Scientist: A glutamate on one of the target's helices sits beside a stretch of loops, and our antibody fragment spans both. The target is a CHY-type domain-containing protein from Saccharomycetales.

Target sequence: MPLVLGPVVDNETRCVHYHSSLDVIAIKFKCCGRFYPCYKCHEECETHPVEKWPKAELATAQIILCGCCKSLLTFLEYSGHGDRCMSCGANFNPGCSNHYDIYFDVEKKKERITDEI

Starting design: VH: EVQLQESGPSLVKPSQTLSLTCSVTGDSVTSSVRSWIRKFPGNKLEYMGYINEEGDLYYHPSLKSRISITRDTSKNQYYLQLNSVTTEDTATYYCASGLLKVWGAGTTVTVSS VL: DIVLTQSPATLSVTPGDSVSLSCRASQSIDVKLHWYQQKSHESPRLLIKYADMRESGIPSRFSGSGSGTDFTLSINSVETEDFGMYFCQQGYGNKWTFGGGTKLEIK

Computed backbone of the complex, before any changes:
């Protein structure tokens, strides 16, 4: 199981910046290969800018850690299962999709009215 | 450049409430985790608690019944209140931000009758 | 609570000496150990974060090492501006605690 850096506050990878019940993932950053709970944790701990994961790697690179079951997921596994872990069923925070373009080379989708909640 | 400055009384009587202000310049008080730390005589440091960007709080368990951290975004300040002080609360109080990277200069508070 | 024990309590050296300061944690904190310098009448200054990551602007003579329970701050060729207090701080979870400090003083 990978080491998660940053100011983590519990065993499910919540951090001082985001610790709702649904904030249960950590992300491997392309630029350094280190896991952090969020981009603010990375920004506070590292001196280099975030490098996005290239689109070609999103189906194969294991870059999302589920803090609940400790499974590693690809971006497609993470984003493609209705805001739930495909391995353990834990609920993920759907608002994380608003920050995908910080971490991943994905096309920024037009925001839909139904995206609130 | 982010700067922090503590202000408040230098002398407080036992059983009173200690109230300190941290004035933030260079960024918004809501853009970073904002902390309070104190240093006792004898060079012992104690982390007291924080208020994060979303307004969530953490308090050290030994202080939880007496401590309050709040903020005022219109004044770009955050605050420490410590109730029912004793002489054991005599310390230099610091505000700090981020991973305790940016610190204020500190303010010494003596609790004495 | 996680207790950090710093040793030695006082270290007397001549400028130019190389020194190592120890911090031992009562349980594993992985690499979540940070080092601060505090000179007289100044606020603490972050030197090293996450055991070995030097903070921006900190001279290269400062380095950190360790993981788990045993951590070391090394100063290669101490300079006169380096004298003062050194604290370790563990950042595991919310319950941040500090070590008791090591005083680095001129011999």
């Amino acid at each position: 199981m990978p080491l998660v850096l940053g100011p983590v506050v519990d065993n499910e990878t919540r951090c001082v910046h985001y610790h709702s019940s649904l904030d249960v993932i950590a992300i491997k950053f392309k630029c350094c290969g280190r896991f952090y709970p969020c981009y603010k944790c990375h920004e506070e701990c590292e001196t280099h800018p975030v490098e996005k994961w290239p689109k070609a790697e999103l189906a194969t690179a294991q870059i999302i850690l589920c803090g609940c079951c400790k499974s590693l997921l690809t971006f497609l596994e993470y984003s493609g299962h209705g805001d739930r872990c495909m391995s353990c069923g834990a609920n993920f925070n759907p608002g994380c999709s608003n920050h995908y373009d910080i971490y991943f080379d994905v096309e920024k989708k037009k925001e839909r009215i139904t995206d609130e909640i | 450049e982010v700067q922090l400055q503590e202000s408040g009384p230098s002398l407080v009587k036992p059983s009173q409430t200690l109230s300190l202000t941290c004035s933030v310049t260079g960024d918004s008080v809501t853009s970073s985790v904002r902390s309070w730390i104190r240093k006792f005589p004898g060079n012992k440091l104690e982390y007291m608690g924080y208020i994060n960007e979303e307004g969530d709080l953490y308090y050290h368990p030994s202080l939880k019944s007496r401590i309050s951290i709040t903020r005022d975004t219109s004044k770009n300040q955050y605050y420490l209140q410590l109730n029912s002080v004793t002489t054991e609360d005599t310390a230099t109080y610091y505000c700090a931000s981020g991973l305790l990277k940016v610190w204020g200069a500190g303010t010494t508070v003596t609790v004495s009758s | 609570d996680i207790v950090l024990t710093q040793s030695p309590a006082t270290l007397s050296v001549t400028p130019g000496d190389s020194v190592s300061l120890s911090c031992r944690a009562s349980q594993s904190i992985d690499v979540k150990l940070h080092w601060y310098q505090q000179k007289s009448h100044e606020s603490p200054r972050l030197l090293i974060k996450y055991a070995d990551m030097r903070e921006s602007g900190i001279p290269s003579r400062f380095s950190g090492s360790g993981s788990g329970t045993d951590f070391t701050l090394s100063i290669n060729s101490v300079e006169t501006e380096d004298f003062g207090m050194y604290f370790c701080q563990q950042g595991y979870g919310n319950k941040w605690t500090f070590g008791g400090g090591t005083k680095l003083e001129i011999k």

Colleague: That glutamate is E44. Numbering runs sequentially along each chain, and HC and LC mark the antibody's heavy and light chain residues; all others are the target's. Every structure and binding outcome here is computed, not measured.

Scientist: HC E53 rests on H17, close to the like charge of E44, and LC K32 hydrogen-bonds to the backbone of V4 and G6. Does HC E53->Y/LC K32->Y enhance binding?

Colleague: No, predicted binding is diminished, with no reliable pose, so the starting design remains the current lead. Rings may fit poorly where flexible, charged side chains sat, but neither mutation can be singled out.

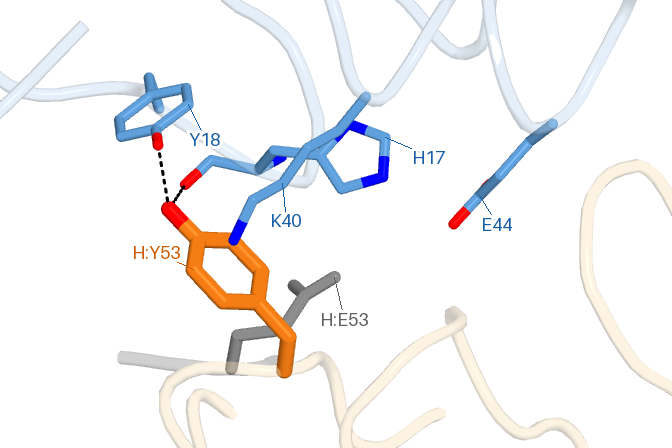
HC E53->Y near H17, K40 and E44, with the old side chain gray, the new one orange and target residues blue. These views use one predicted model apiece and draw its polar contacts as dashes; some don't hold up in repeat predictions, and the text doesn't count them.

Scientist: Is HC S31->T/HC L57->Y/LC K32->R/LC G91->N worth pursuing? Of these, only LC K32 has steady contacts, those backbone bonds.

Colleague: Yes, it is predicted to bind better and becomes the current lead. LC R32 keeps the bonds and adds packing on V8, LC N91 meets P7, and LC Y92 gains a hydrogen bond to N11. The HC mutations make no steady contact, while HC D56 leaves H19 and LC K49 loses its bond to E44's backbone. Fuller coverage of the target's N-terminal loop probably outweighs those losses.

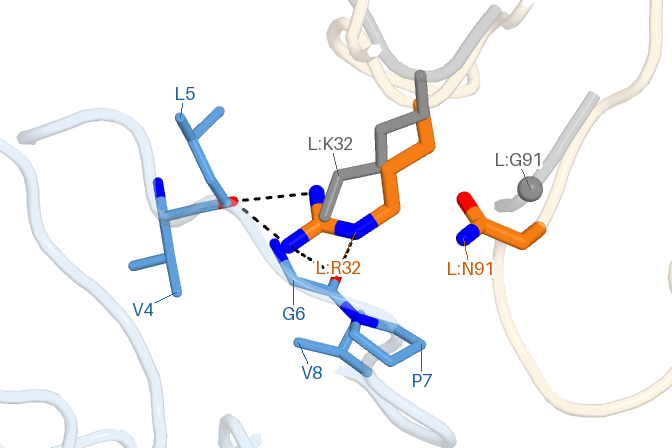
LC K32->R/LC G91->N beside target residues V4 through V8.

Scientist: What happens with HC N52->S/HC E53->Q/LC S56->Y/LC N94->S? HC N52 bonds to V16's backbone, HC E53 lies on H17, LC S56 grazes T47, and LC N94 sits against V9.

Colleague: Predicted binding gets much weaker, and the model cannot place the antibody confidently. Serine may be too short to preserve the bond to V16, though the other mutations could also matter.

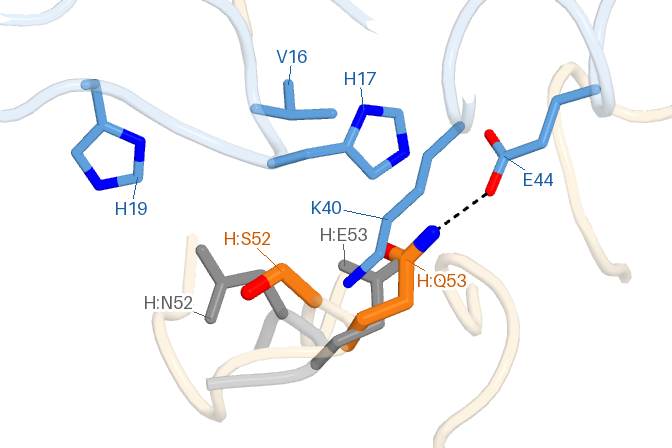
HC E53->Q/HC N52->S near V16, H17, H19 and E44.

Scientist: HC S32 brushes E44, HC V33 covers V16, HC E53 still meets H17, and LC K49 lies against C45, bonding to its backbone. Would ordering HC S32->I/HC V33->G/HC E53->D/LC K49->E give me a better binder?

Colleague: No, a far worse one is predicted, with no dependable pose. Glycine offers V16 no side chain, and glutamate at LC 49 replaces a hydrogen-bond donor with negative charge near an acidic patch. Either could hurt.

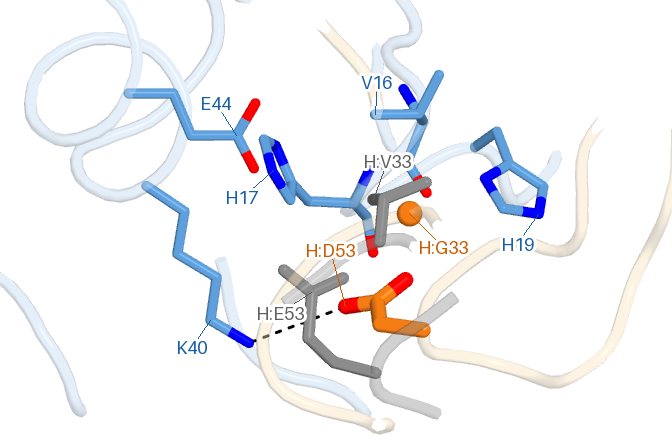
HC E53->D/HC V33->G near V16, H17, K40 and E44.

Scientist: Would HC E53->S/LC Y92->H/LC G93->V/LC W96->N count as affinity-maturing? Besides HC E53 on H17, it affects LC Y92's bond to N11, LC G93's backbone bond with V8, and LC W96's packing on P7 and V16.

Colleague: No, it erodes predicted affinity. HC S53 bonds to K40, LC V93 reaches V9 and D10, and HC D56 returns to H19. But LC H92 only skims N11, and LC N96 loses steady contact. Giving up tryptophan's broad nonpolar face is a plausible cost.

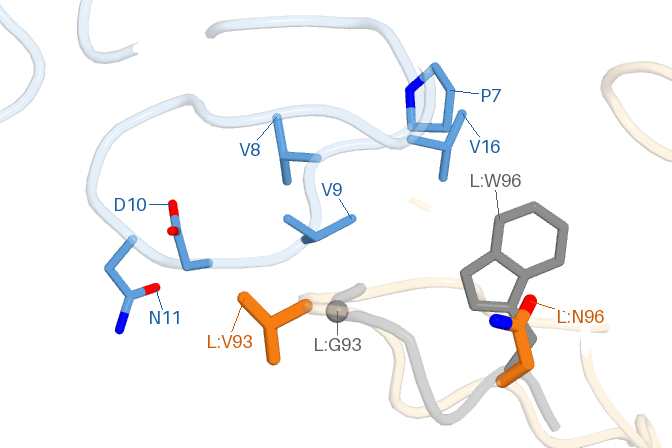
LC G93->V/LC W96->N beside P7 through N11 and V16.

Scientist: HC Y50 packs against V16, HC L99 against P7 and E44, and LC V31 against L3, while LC G93 has its backbone bond with V8. Is binding enhanced by HC Y50->S/HC L99->Y/LC V31->L/LC G93->L?

Colleague: No, it is sharply diminished in the prediction, and no convincing pose emerges. Serine would uncover V16, and tyrosine may crowd the space between P7 and E44.

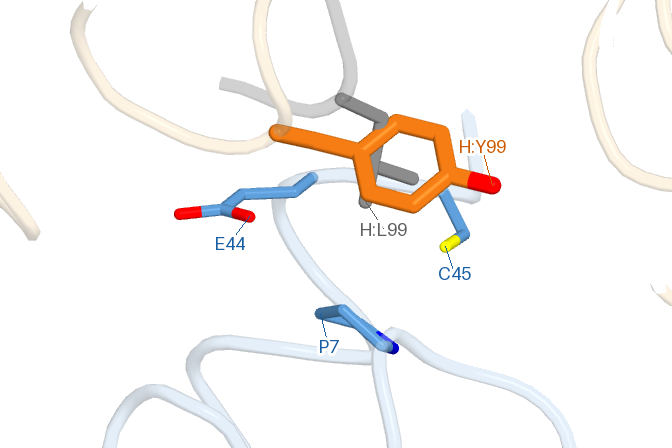
HC L99->Y near P7, E44 and C45.

Scientist: Is HC L99->A/LC R32->Y/LC N91->H worth pursuing? HC L99 and LC N91 both touch P7, and LC R32 holds V4, G6 and V8.

Colleague: No, it is expected to bind far worse, without a trustworthy pose. Tyrosine at LC 32 again appears in a weaker mutant, so I suspect it, though it has company both times.

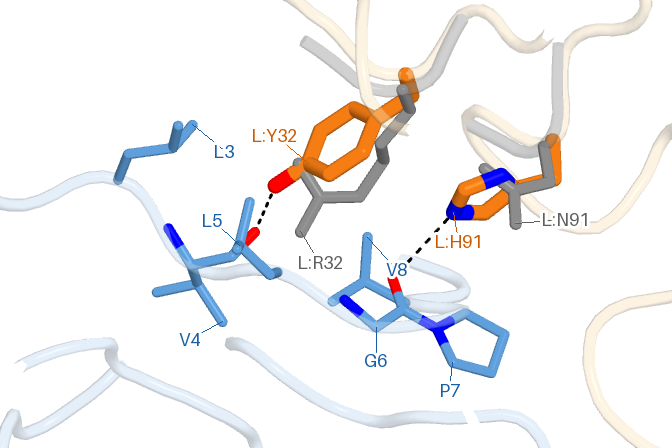
LC R32->Y/LC N91->H beside target residues L3 through V8.

Scientist: What if we go with HC N52->Y/LC Y50->D? HC N52 bonds to V16's backbone, and LC Y50 lies across L5, G6 and C45, bonding to G6's backbone.

Colleague: Modelled binding gets much weaker, and the pose is uncertain. Aspartate would strip out a ring that bridges loop and helix, while tyrosine may be too bulky at HC 52.

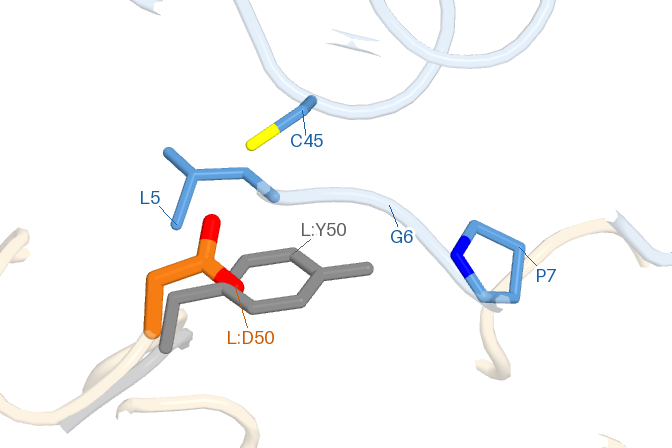
LC Y50->D, laid onto the earlier design's pose, near L5, G6, P7 and C45.

Scientist: Would ordering HC L99->A/LC G93->L get me a better binder? HC L99 contacts P7 and E44, and LC G93 meets V8 through its backbone.

Colleague: Yes, a better binder is predicted, and it becomes the current lead. HC A99 only brushes E44, while LC L93 packs against D10. HC T31 gains a backbone bond to K40, and HC N52 and HC D56 regain H19. Less bulk at HC 99 may let the heavy chain settle closer. Both mutations appeared in much weaker mutants, so those results probably reflect their companions.

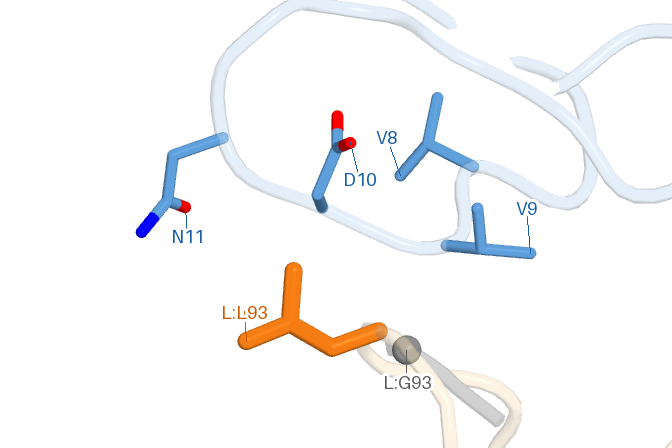
LC G93->L beside V8, V9, D10 and N11.

Scientist: Is HC Y50->S/HC A99->N/LC Y50->L affinity-maturing? HC Y50 covers V16, HC A99 grazes E44, and LC Y50 spans L5, G6 and C45.

Colleague: No, computed affinity erodes badly, with no credible pose. Removing an aromatic contact from each chain at once is the likely trouble.

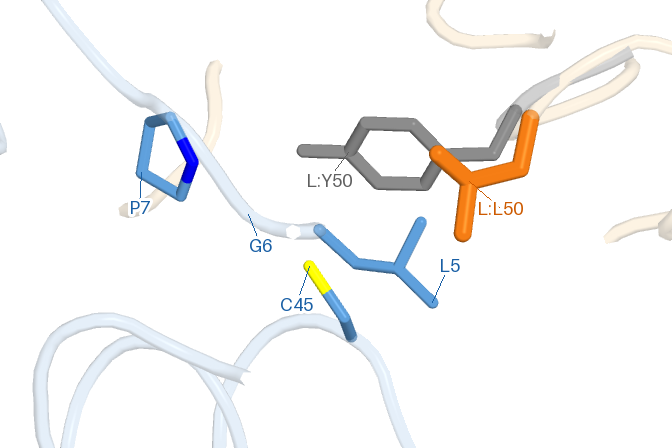
LC Y50->L near L5, G6, P7 and C45.

Scientist: HC E54 rests on Y18, and LC Y50 has that same packing and its bond to G6. Does HC E54->R/LC Y50->H enhance binding?

Colleague: No, predicted binding is diminished. HC R54 still meets Y18, and LC H50 keeps L5, C45 and the bond to G6. However, it no longer packs on G6, and LC M53 loses C45. The smaller ring may fill this space less well, though the charge reversal at HC 54 could contribute.

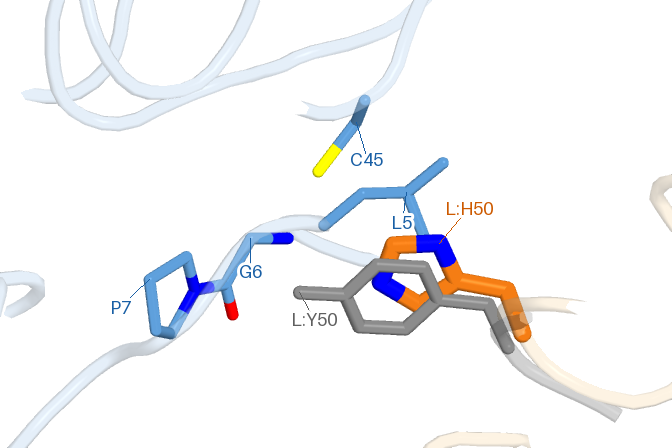
LC Y50->H near L5, G6, P7 and C45.

Scientist: Is LC R32->Y/LC M53->I worth pursuing? LC R32 holds V4, G6 and V8, and LC M53 generally lies against L5 and C45.

Colleague: No, it should bind far worse according to the model, which finds no firm pose. Tyrosine at LC 32 again looks ill suited, although branched isoleucine may also lack methionine's reach.

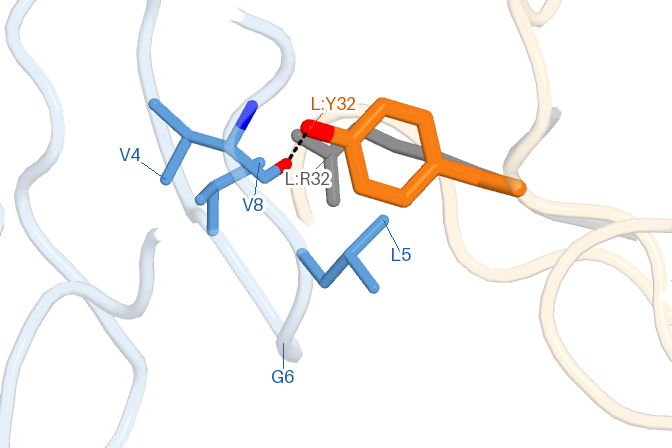
LC R32->Y near V4, L5, G6 and V8.

Scientist: What happens with HC N52->E/HC E54->D/LC L93->F? HC N52 bonds to H19 and V16's backbone, HC E54 touches Y18, and LC L93 touches D10.

Colleague: Predicted binding drops steeply, and the placement is unreliable. Glutamate cannot donate hydrogen bonds as asparagine does, which makes HC 52 a suspect, but nothing isolates it.

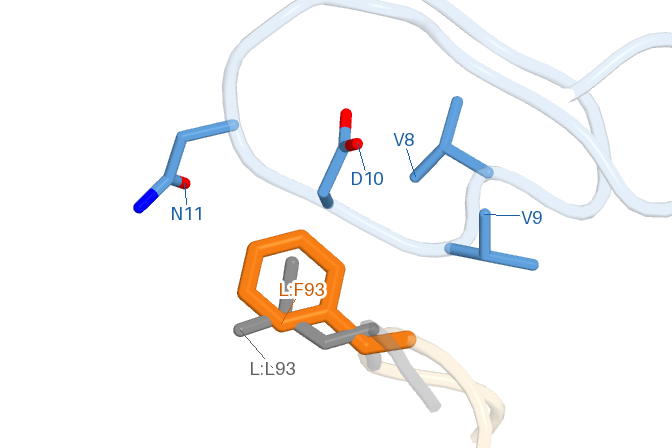
LC L93->F beside V8, V9, D10 and N11.

Scientist: LC D30 now has no steady contact, while LC R32 bonds to the V4 and G6 backbone and packs against V8. Would ordering LC D30->Q/LC R32->V give me a better binder?

Colleague: Yes, a better one is predicted, and it takes over as the current lead. LC Q30 only skims L3 and V4, and LC V32 skims G6. LC Y50 gains a bond to E44 and LC M53 reaches E46, while HC T31 and HC E53 lose K40 and HC V33 loses H17. The contacts don't readily explain the gain. Evidently those backbone bonds are dispensable, so tyrosine's problem at LC 32 may be its bulk.

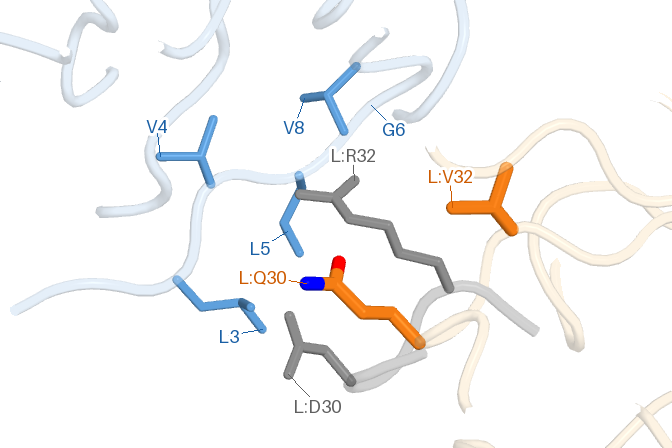
LC R32->V/LC D30->Q beside L3, V4, G6 and V8.

Scientist: Would HC E54->P/HC D56->G/LC L93->F count as affinity-maturing? HC E54 sits on Y18, HC D56 on H19, and LC L93 on D10, with a backbone bond to V8.

Colleague: Yes, it matures predicted affinity and becomes the current lead. LC F93 keeps the backbone bond and spreads across V8, V9, D10 and N11. HC P54 stays on Y18, and HC G56 barely reaches H19. The ring's wider coverage probably helps, as might reshaping the HC loop. Phenylalanine's earlier poor showing thus likely came from its companions.

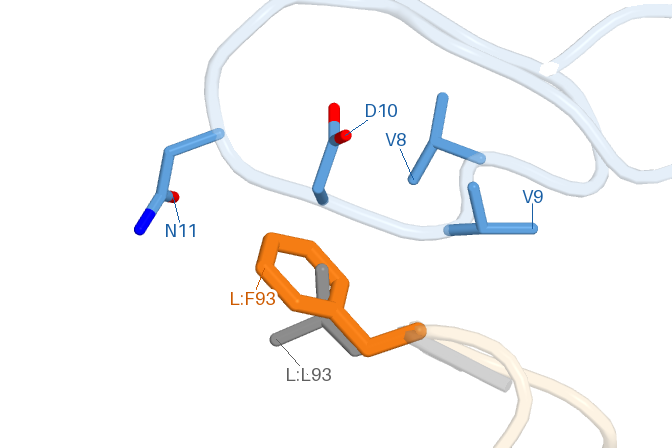
LC L93->F beside V8, V9, D10 and N11.

Scientist: Is binding enhanced by HC Y50->F/HC N52->T/LC Q30->H/LC Y50->F? HC Y50 covers V16 and bonds to H19, and HC N52 bonds to H19 and the V16 and H17 backbone. LC Q30 touches L3, and LC Y50 bonds to E44 while packing against it and C45.

Colleague: No, predicted binding is greatly diminished, with no assured pose. Phenylalanine keeps each ring but drops its hydroxyl, and threonine lacks the amide, so much of the hydrogen bonding probably goes at once.

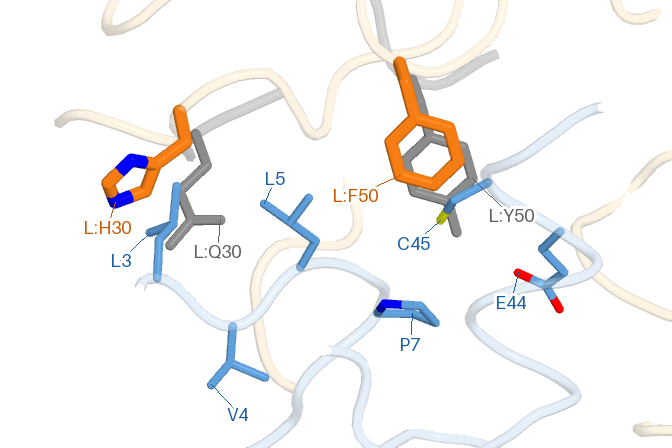
LC Y50->F/LC Q30->H, laid onto the earlier design's pose, near L3, V4, E44 and C45.

Scientist: Is HC P54->K/HC Y57->P/LC Y50->L/LC F93->Y worth pursuing? HC P54 meets Y18, HC Y57 grazes H19, LC Y50 holds E44 and C45, and LC F93 covers V8 through N11.

Colleague: No, it is predicted to bind far worse, and its pose is unresolved. Leucine at LC 50 loses both ring and hydroxyl, and relocating a proline could distort the HC loop. That leaves tyrosine at LC 93 hard to judge.

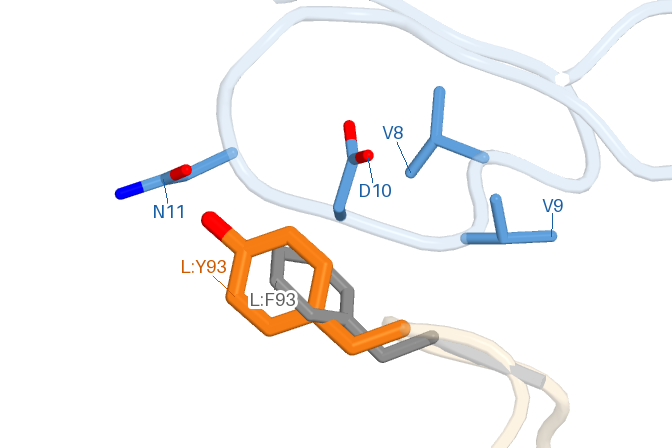
LC F93->Y beside V8, V9, D10 and N11.

Scientist: What happens with LC Y50->W/LC N94->A? LC Y50 bonds to E44 and lies against it and C45, and LC N94 touches V9.

Colleague: Predicted binding gets much weaker. LC W50 packs against G6, P7 and C45 but lets go of E44, while LC A94 retains V9. HC V33 regains H17, and LC Y92 loses V8. The larger ring seems to trade a well-placed hydrogen bond for less useful packing.

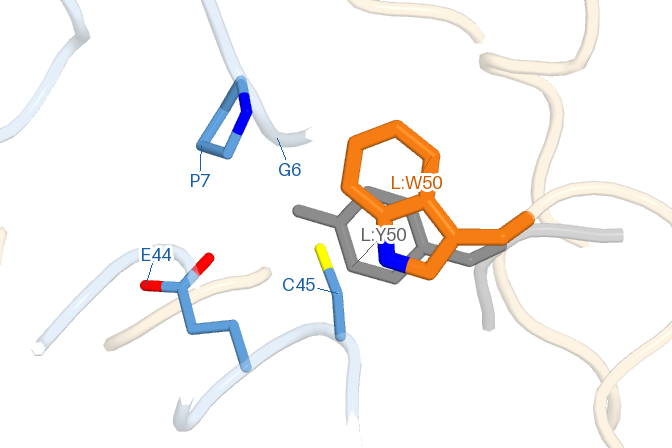
LC Y50->W near G6, P7, E44 and C45.

Scientist: Which design comes out best overall?

Colleague: The current lead, which carries HC S31->T/HC E54->P/HC D56->G/HC L57->Y/HC L99->A and LC D30->Q/LC K32->V/LC G91->N/LC G93->F. It is predicted to bind far better than the start, with a confidently modelled interface.

Final design: VH: EVQLQESGPSLVKPSQTLSLTCSVTGDSVTTSVRSWIRKFPGNKLEYMGYINEPGGYYYHPSLKSRISITRDTSKNQYYLQLNSVTTEDTATYYCASGALKVWGAGTTVTVSS VL: DIVLTQSPATLSVTPGDSVSLSCRASQSIQVVLHWYQQKSHESPRLLIKYADMRESGIPSRFSGSGSGTDFTLSINSVETEDFGMYFCQQNYFNKWTFGGGTKLEIK

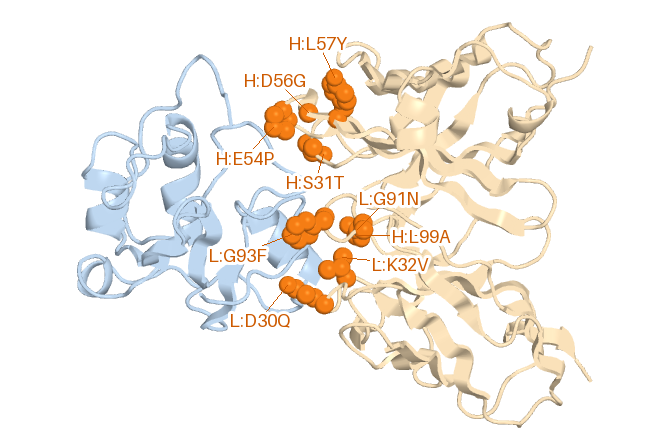
The whole final complex, with the target pale blue, the binder pale orange and side chains that differ from the start as orange spheres.

Scientist: So what does this target want from a binder?

Colleague: At the helix, the predictions favor tyrosine at LC 50, bonding to E44 and covering C45, supported by LC K49 and LC M53. For the loop from V16 to H19, they favor tyrosine at HC 50 and asparagine at HC 52, which supply packing and hydrogen bonds, with proline at HC 54 against Y18. HC E53, despite starting near a like charge, ends up salt-bridged to K40 and bonded to Y18. Along V8 to N11, they favor phenylalanine at LC 93, flanked by LC Y92 and LC N94. Small side chains suit HC 99 and LC 32.

The predictions argue against tyrosine at LC 32, against trading away LC W96, and against replacing either chain's Y50, HC N52 or HC E53. Every mutant making such a change fares worse, though mutations always come in groups, so each individual preference remains an inference.